The target is glutamate N-acetyltransferase from Peribacillus butanolivorans, modelled as this sequence: MLANGLNGEVDIADLRNALNKMSIEQSKEIACDVEGATKLLEVVVEETAHFEQAKKVAKSIVNSPLVKTAVFGTDPNWGRIAIAIGKCDKELEILPGTISISFGNIPVFEGKPVNELELTKVKYHLQETEIVIRVSLNLGKESATVWGCDLS

The starting design was a 69-residue minibinder: DEEIEEEFEYVKELAEERFPDDEEVKEEVKEYYEEFKNATTVEEKLKVLDRFIPFVFLKMLYEEELENN

Predicted complex (target, then binder):
């Protein structure tokens, strides 16, 4: 239905949301279309000061060969993720006490490393075909999500 | 591999920038660097890096706690 939106576009937000949804699904398809890929990596970066920051950090994490090899080798290596964040961060200044890193919904770093029992739960998540890294910078309210796979 | 070398250099620069006057940190950075250079395989270099990163990050966290207390 478009009658009232034709003054230009009352439904631009709805159209933008639909296009974002399609873009997300296409990003997942492109990420998984690598020959021989067996796992999808989703990186969600949240609570950033602005969208460009979230996107830059998320891309740094998902494109890091060191993060990929740890994650796809079932190693919940928060340190490699932290450095991928920091490499973006001439502007951010890494404050370890303000960041959190989770695999799925299971934290591995919340201002400090988490205990070993939680790491066991994380190893089970890392065996799944879709692996999620969640990072919060606690700097604002913006977020971005990017996808990659276990090859390149 | 080149990415491993780049990651190590980044962590080293981070430590030097954040702790420029901490002689204990400088000494530890030197020791990690020597271990890294003496490592002969990619796997050994990664093991050094995996210890070096938490050292620097946890040191930064400890300094934050001291400043916030």
């Amino acid at each position: 239905m478009l009658a009232n939106g034709l003054n230009g576009e009352v439904d631009i937000a709805d159209l933008r949301n639909a296009l974002n949804k399609m873009s997300i699904e296409q990003s997942k398809e492109i990420a998984c279309d690598v020959e021989g890929a067996t796992k999808l990596l989703e990186v969600v970066v949240e609570e950033t000061a602005h969208f460009e920051q979230a996107k830059k950090v998320a891309k740094s994490i998902v494109n890091s060969p060191l993060v990929k090899t740890a994650v796809f080798g079932t190693d919940p290596n928060w340190g490699r993720i932290a450095i991928a964040i920091g490499k973006c961060d001439k502007e951010l200044e890494i404050l370890p006490g303000t960041i959190s890193i989770s695999f799925g919904n299971i934290p591995v770093f919340e201002g400090k490393p988490v205990n070993e029992l939680e790491l066991t739960k994380v190893k089970y998540h890392l065996q799944e075909t879709e692996i999620v890294i969640r990072v919060s910078l606690n700097l604002g309210k913006e977020s971005a999500t990017v996808w990659g796979c276990d090859l390149s | 591999d080149e990415e491993i070398e780049e990651e190590f250099e980044y962590v080293k620069e981070l430590a030097e920038e954040r702790f420029p006057d901490d002689e204990e940190v400088k000494e530890e950075v030197k020791e990690y660097y020597e271990e890294f250079k003496n490592a002969t395989t990619v796997e050994e270099k990664l093991k050094v890096l995996d210890r070096f990163i938490p050292f620097v990050f946890l040191k930064m966290l400890y300094e934050e706690e001291l400043e916030n207390n």

The site was a largely hydrophobic surface formed by target W78, G79, A82, I83, I94 and P96, bordered by polar residues including D75, N77, R80 and K87. The binder's third helix lay across it and reached the target loop from G111 to P113, while its first helix met target P65, L66, I83, G86 and K87.

All structures and binding effects here were computed, and none was measured. Each variant was made from the best design so far, called the template.

## Variant 1: I53->E

I53->E was predicted to be strongly deleterious, so the starting design remained the template. In the third helix, I53 had rested against target G79 and I83, whereas the variant could not be placed reliably on the target. Glutamate probably brought a charge into a nonpolar spot with nothing to compensate for it.

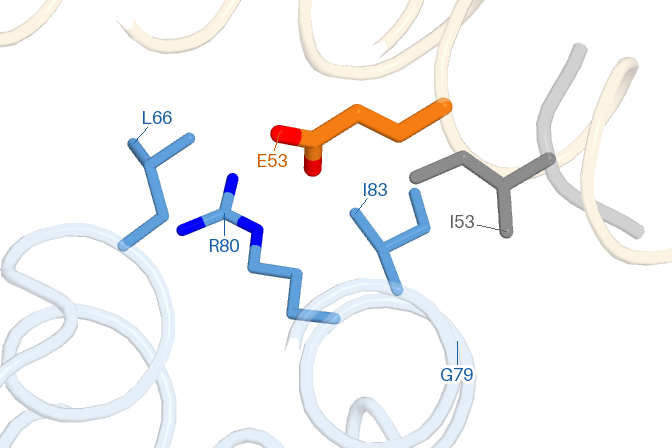
I53->E beside target G79, R80 and I83, with the old side chain in gray, the new one in orange and target residues in blue. These views use one predicted model apiece and draw its polar contacts as dashes; the description keeps to bonds found in a majority of the models.

## Variant 2: F57->I and L66->A

F57->I with L66->A gave a better predicted binder, which became the template. Binder F57 had touched target W78, A82, I83, I94 and P96; isoleucine kept only W78 and P96. Binder R18 also lost its hydrogen bond to target I94, and binder M60 its packing there. Position 66 of the binder had no lasting contact before or after. A smaller side chain at 57 may have fitted more comfortably, but the contacts alone did not explain the gain.

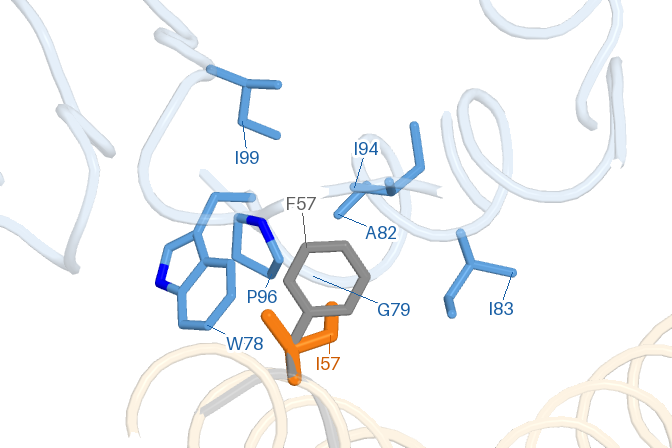
F57->I among target W78, A82, I83, I94 and P96.

## Variant 3: R18->G and L61->F

The variant carrying R18->G and L61->F was predicted to bind worse and was dropped. F61 kept leucine's contacts with target P96, G111 and K112 and added G97, while binder L58 reached target W78. Glycine removed R18's glancing contact with target E93 and I94. Its flexibility may have weakened the first helix, or the ring at 61 may have fitted awkwardly.

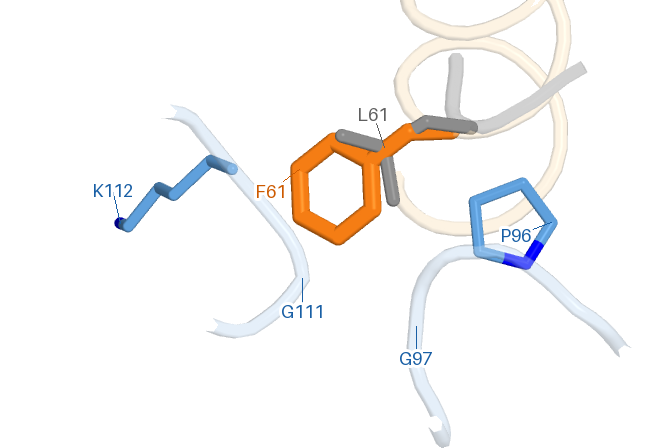
L61->F beside target P96, G97, G111 and K112.

## Variant 4: L49->M and D50->E

L49->M and D50->E produced a large predicted loss, leaving the template unchanged. Binder L49 had only grazed target L66, but D50 had made a hydrogen bond to target N77 and a salt bridge to R80, close to the negative D75. The variant had no dependable binding geometry. The longer glutamate might not have suited that polar cluster, though methionine could also have contributed.

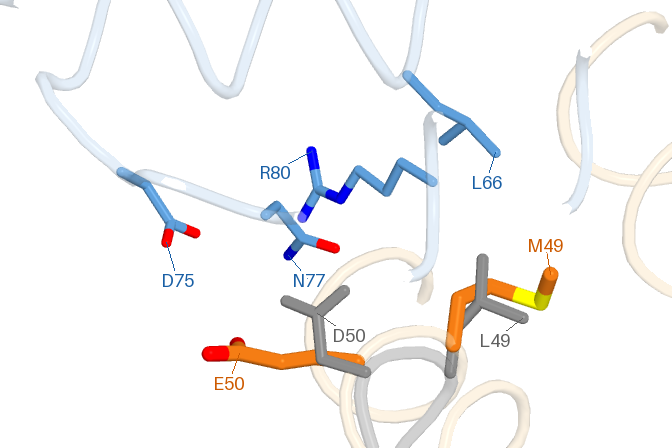
D50->E and L49->M with target L66, D75, N77 and R80.

## Variant 5: P54->V

P54->V was predicted to be beneficial and was carried forward. Both residues lay against target W78, so no new partner accounted for the gain. Proline lacks the backbone hydrogen used in helical hydrogen bonding, and valine plausibly steadied the third helix while preserving a nonpolar contact.

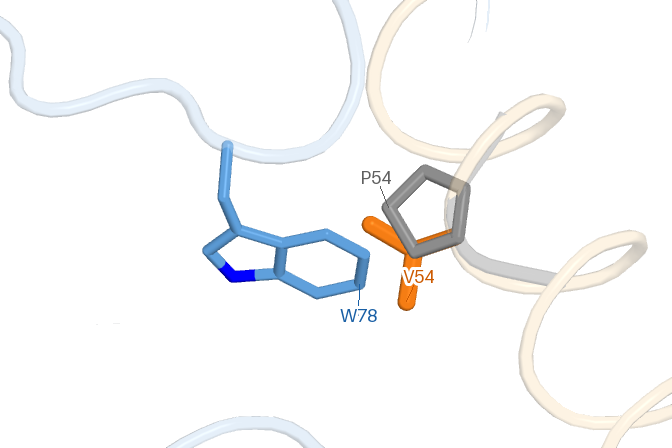
P54->V next to target W78.

## Variant 6: L14->K and E64->H

Combining L14->K with E64->H made a poorer predicted binder, and neither was kept. Binder position 14, previously without a steady partner, gained a salt bridge to target E93. However, binder E64 had leaned on target L95 and hydrogen-bonded to the backbone of G97, whereas histidine only brushed L95. Losing that hold near the end of the third helix may have outweighed the new charge pair.

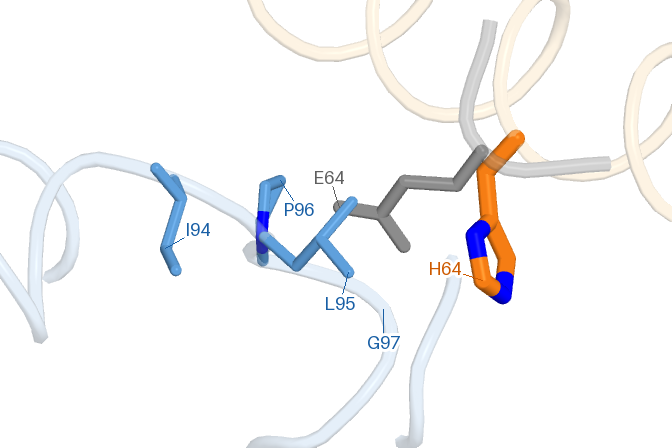
E64->H alongside target I94, L95, P96 and G97.

## Variant 7: E17->H and L58->M

With E17->H and L58->M, the design was predicted to bind more tightly, and both entered the template. Binder E17 had formed a salt bridge with target K90 but sat near the negative E93; histidine instead hydrogen-bonded to E93. Binder M58 touched target P113, as leucine had. Relief of charge repulsion was a plausible cause, although the mutations were not tested separately.

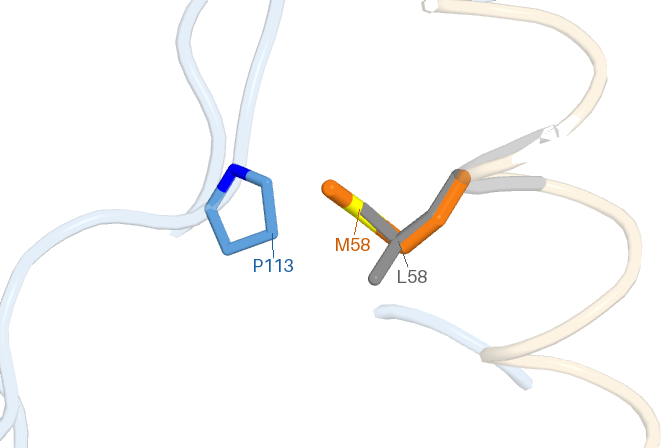
L58->M next to target P113.

## Variant 8: E3->M and E7->D

E3->M plus E7->D was predicted to be neutral, and the template stood. In the first helix, M3 still met target P65, and D7 preserved both the contact with target L66 and the salt bridge to K87. Binder Y10 added packing against target G86, to no evident advantage.

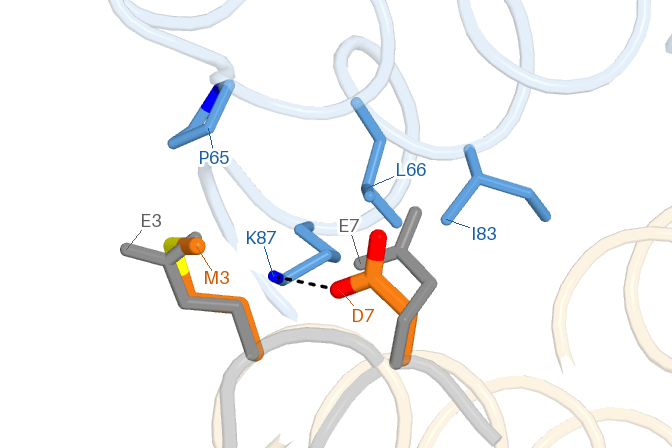
E7->D and E3->M with target P65, L66, I83 and K87.

## Variant 9: E3->L

On its own, E3->L was a predicted loss and was discarded. Leucine sat against target P65 just as glutamate had, so the contacts offered no explanation.

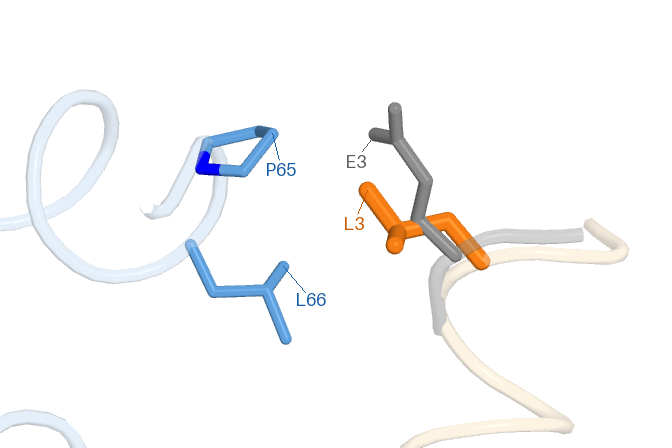
E3->L near target P65 and L66.

## Variant 10: Y10->K and I57->W

The Y10->K and I57->W variant was predicted to bind far more weakly and was set aside. Binder Y10 had lain against target I83 and K87 and hydrogen-bonded to the backbone of G86. Lysine kept only K87, bringing like charges together.

At binder position 57, tryptophan added target A82, I94 and I99 to the existing W78, P96 and F109. Other contacts shifted too: binder H17 and R18 engaged target D89, and binder L61 left target F109. The bulky ring may have displaced the binder, compounding the loss of tyrosine.

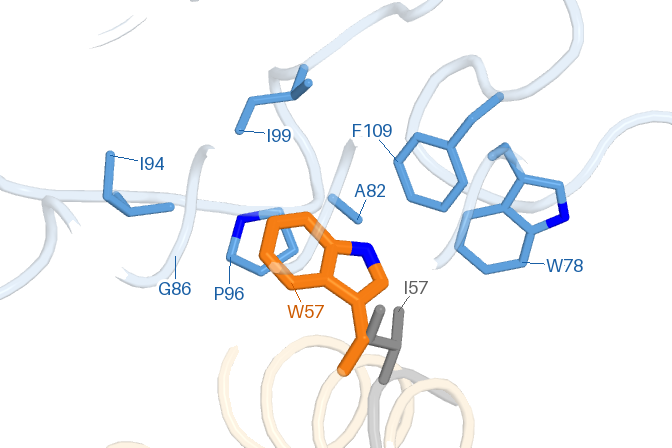
I57->W among target W78, A82, I94, P96, I99 and F109.

## Variant 11: Y10->R, I53->P and L61->K

Together, Y10->R, I53->P and L61->K were predicted to be severely deleterious, and none was retained. No convincing complex emerged. In the template, Y10 had covered target I83 and K87, I53 had met target G79 and I83, and L61 had touched target P96, F109, G111 and K112. Charges at packing positions and a proline within the third helix could each have done harm.

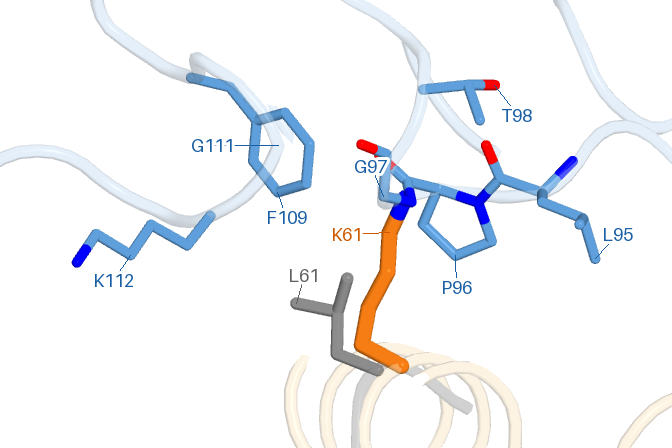
L61->K, with the variant laid onto the template's pose, near target P96, F109, G111 and K112.

## Variant 12: L14->V and E64->Y

L14->V with E64->Y was predicted to bind worse, so the template stayed. Binder position 14 merely swapped a faint contact with target I83 for one with L92. Tyrosine at 64 rested on target G97 and T98, giving up glutamate's packing against L95 and P96 and its hydrogen bond to the G97 backbone. As with histidine, that missing bond was a possible cause.

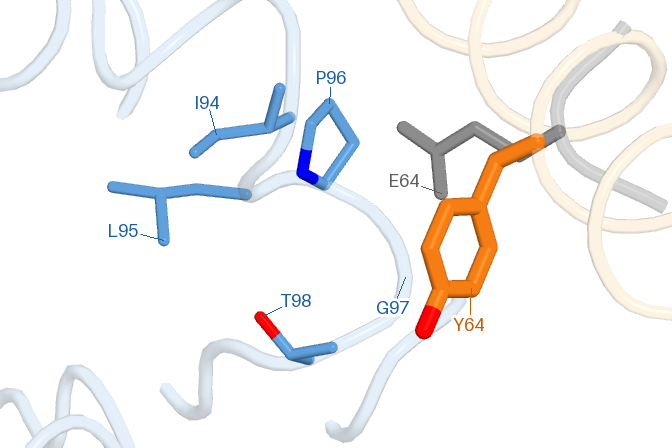
E64->Y alongside target L95, P96, G97 and T98.

## Variant 13: E9->R, D21->H and L61->I

E9->R, D21->H and L61->I brought a predicted gain and formed the next template. Binder positions 9, in the first helix, and 21, in the following loop, had no persistent target contact in either form. I61 kept target P96, F109 and K112 but let go of G111. The contacts left the gain unexplained; either isoleucine's shape or the binder's reduced negative charge might have helped.

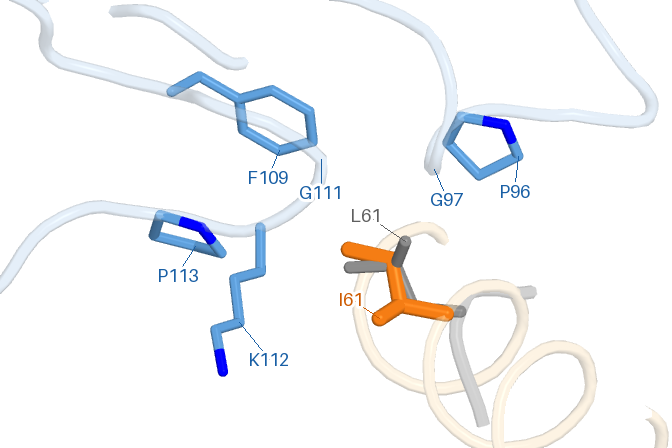
L61->I beside target P96, F109, G111 and K112.

## Variant 14: E7->Y, D50->H and E64->G

E7->Y, D50->H and E64->G yielded a much poorer predicted binder, which was rejected. Its position on the target was uncertain. The replaced acidic residues had supplied salt bridges from binder E7 to target K87 and from binder D50 to target R80, along with hydrogen bonds to target N77 and G97. Removing polar anchors across the interface at once probably cost too much.

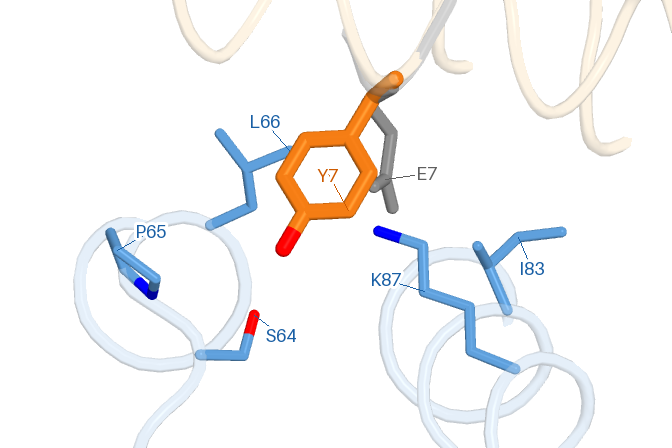
E7->Y, with the variant laid onto the template's pose, near target P65, L66, I83 and K87.

## Variant 15: E3->A and E7->T

E3->A and E7->T left predicted binding about the same and were not adopted. Binder A3 still touched target P65. T7 held on to target L66 but lost I83 and the salt bridge to K87, while binder L14 parted from target E93. That salt bridge therefore seemed dispensable.

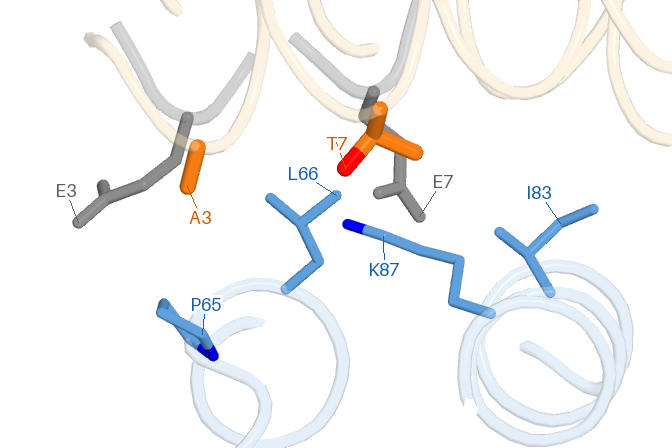
E7->T and E3->A with target P65, L66, I83 and K87.

## Variant 16: L14->K and I57->Y

Pairing L14->K with I57->Y caused a large predicted loss, and the template was unchanged. Binder L14 had touched target E93, but this time lysine found no steady partner. Tyrosine at 57 kept target W78, lost F109, gained A82, I83 and P96, and hydrogen-bonded to the A82 backbone. The result again suggested that a large ring fitted poorly here, though lysine may have shared the blame.

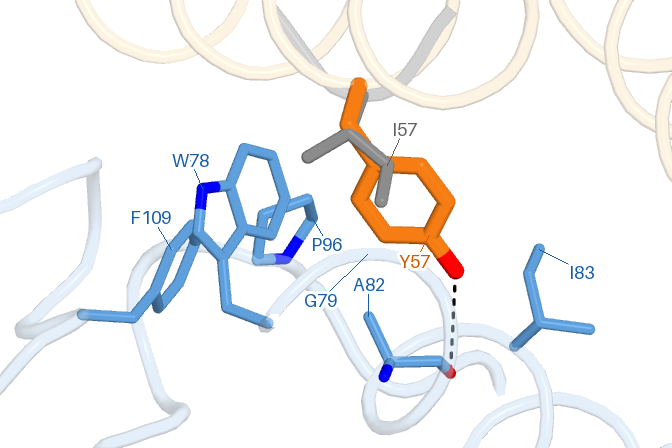
I57->Y among target W78, A82, I83, P96 and F109.

## Variant 17: E24->Y

E24->Y was predicted to be neutral and was not carried forward. Neither side chain at this position in the second helix engaged the target, which probably explained the indifference. Binder L14 lost its contact with target E93 at no apparent cost.

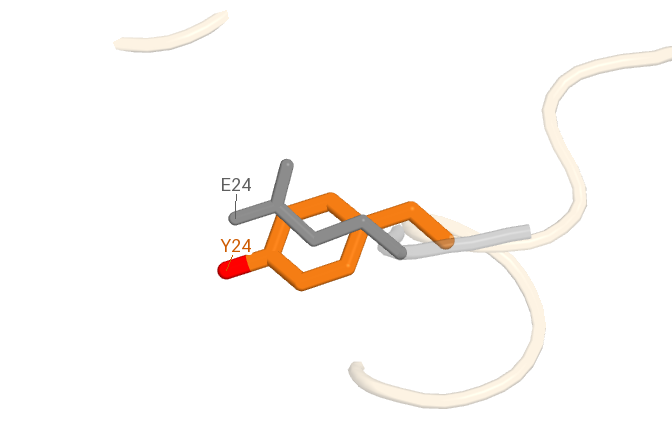
E24->Y, with no target residue close enough to be drawn.

## Variant 18: E7->V and R18->Y

With E7->V and R18->Y, predicted binding hardly changed, and the template was retained. Binder V7 kept target L66 but lost I83 and the K87 salt bridge. Binder R18 had hydrogen-bonded to the backbones of target E93 and I94, residues that tyrosine only skimmed. A new salt bridge from binder E6 to target K87, and packing of binder Y10 against target G86, may have compensated.

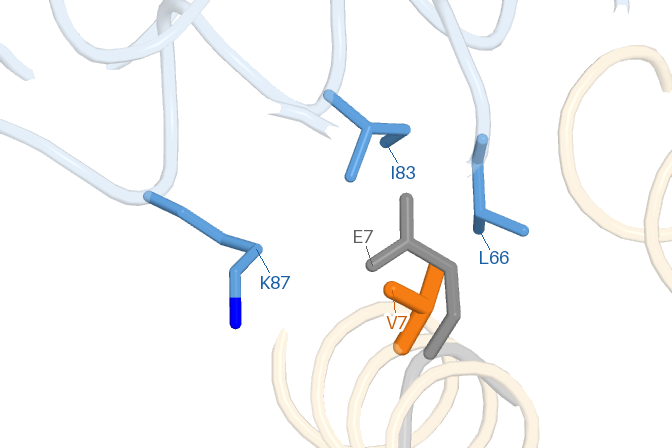
E7->V beside target L66, I83 and K87.

## The final design

The best design was variant 13, predicted to bind far better than the start, with a confidently modelled interface. It carried E9->R, E17->H, D21->H, P54->V, F57->I, L58->M, L61->I and L66->A.

Its sequence was: DEEIEEEFRYVKELAEHRFPHDEEVKEEVKEYYEEFKNATTVEEKLKVLDRFIVFVIMKMIYEEEAENN

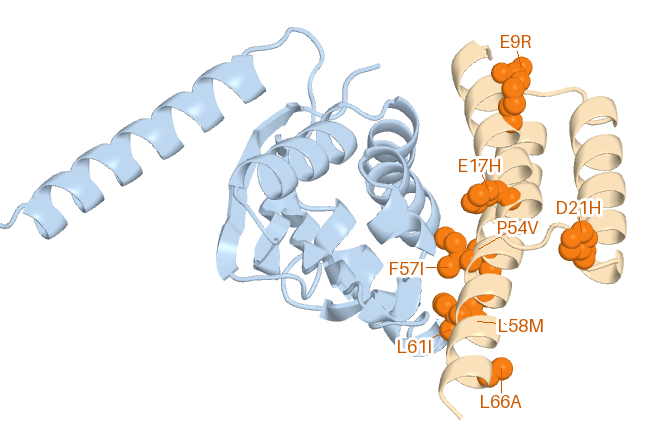
The final complex, with the target in pale blue, the binder in pale orange and side chains that differ from the start as orange spheres.

## What this target wants

The predictions favored a helix with a face of medium-sized nonpolar side chains: binder I53 on target G79 and I83, V54 on target W78, I57 on target W78 and F109, M58 on target P113, and M60 and I61 around target P96. From the neighboring helix, binder Y10 and V11 covered target I83.

Around that core, they favored keeping binder D50 for target N77 and R80, Y10 for the target G86 backbone, and E64 for the target G97 backbone. Every variant replacing one of these fared worse, though always alongside other mutations. Binder position 7 was more forgiving, accepting aspartate, threonine or valine in combinations.

The predictions argued most directly against a negative charge at binder position 53 and, less strongly, against proline at 54 and leucine at 3. Combined mutations also cautioned against aromatic rings at 57, where isoleucine appeared to serve better despite touching less of the target.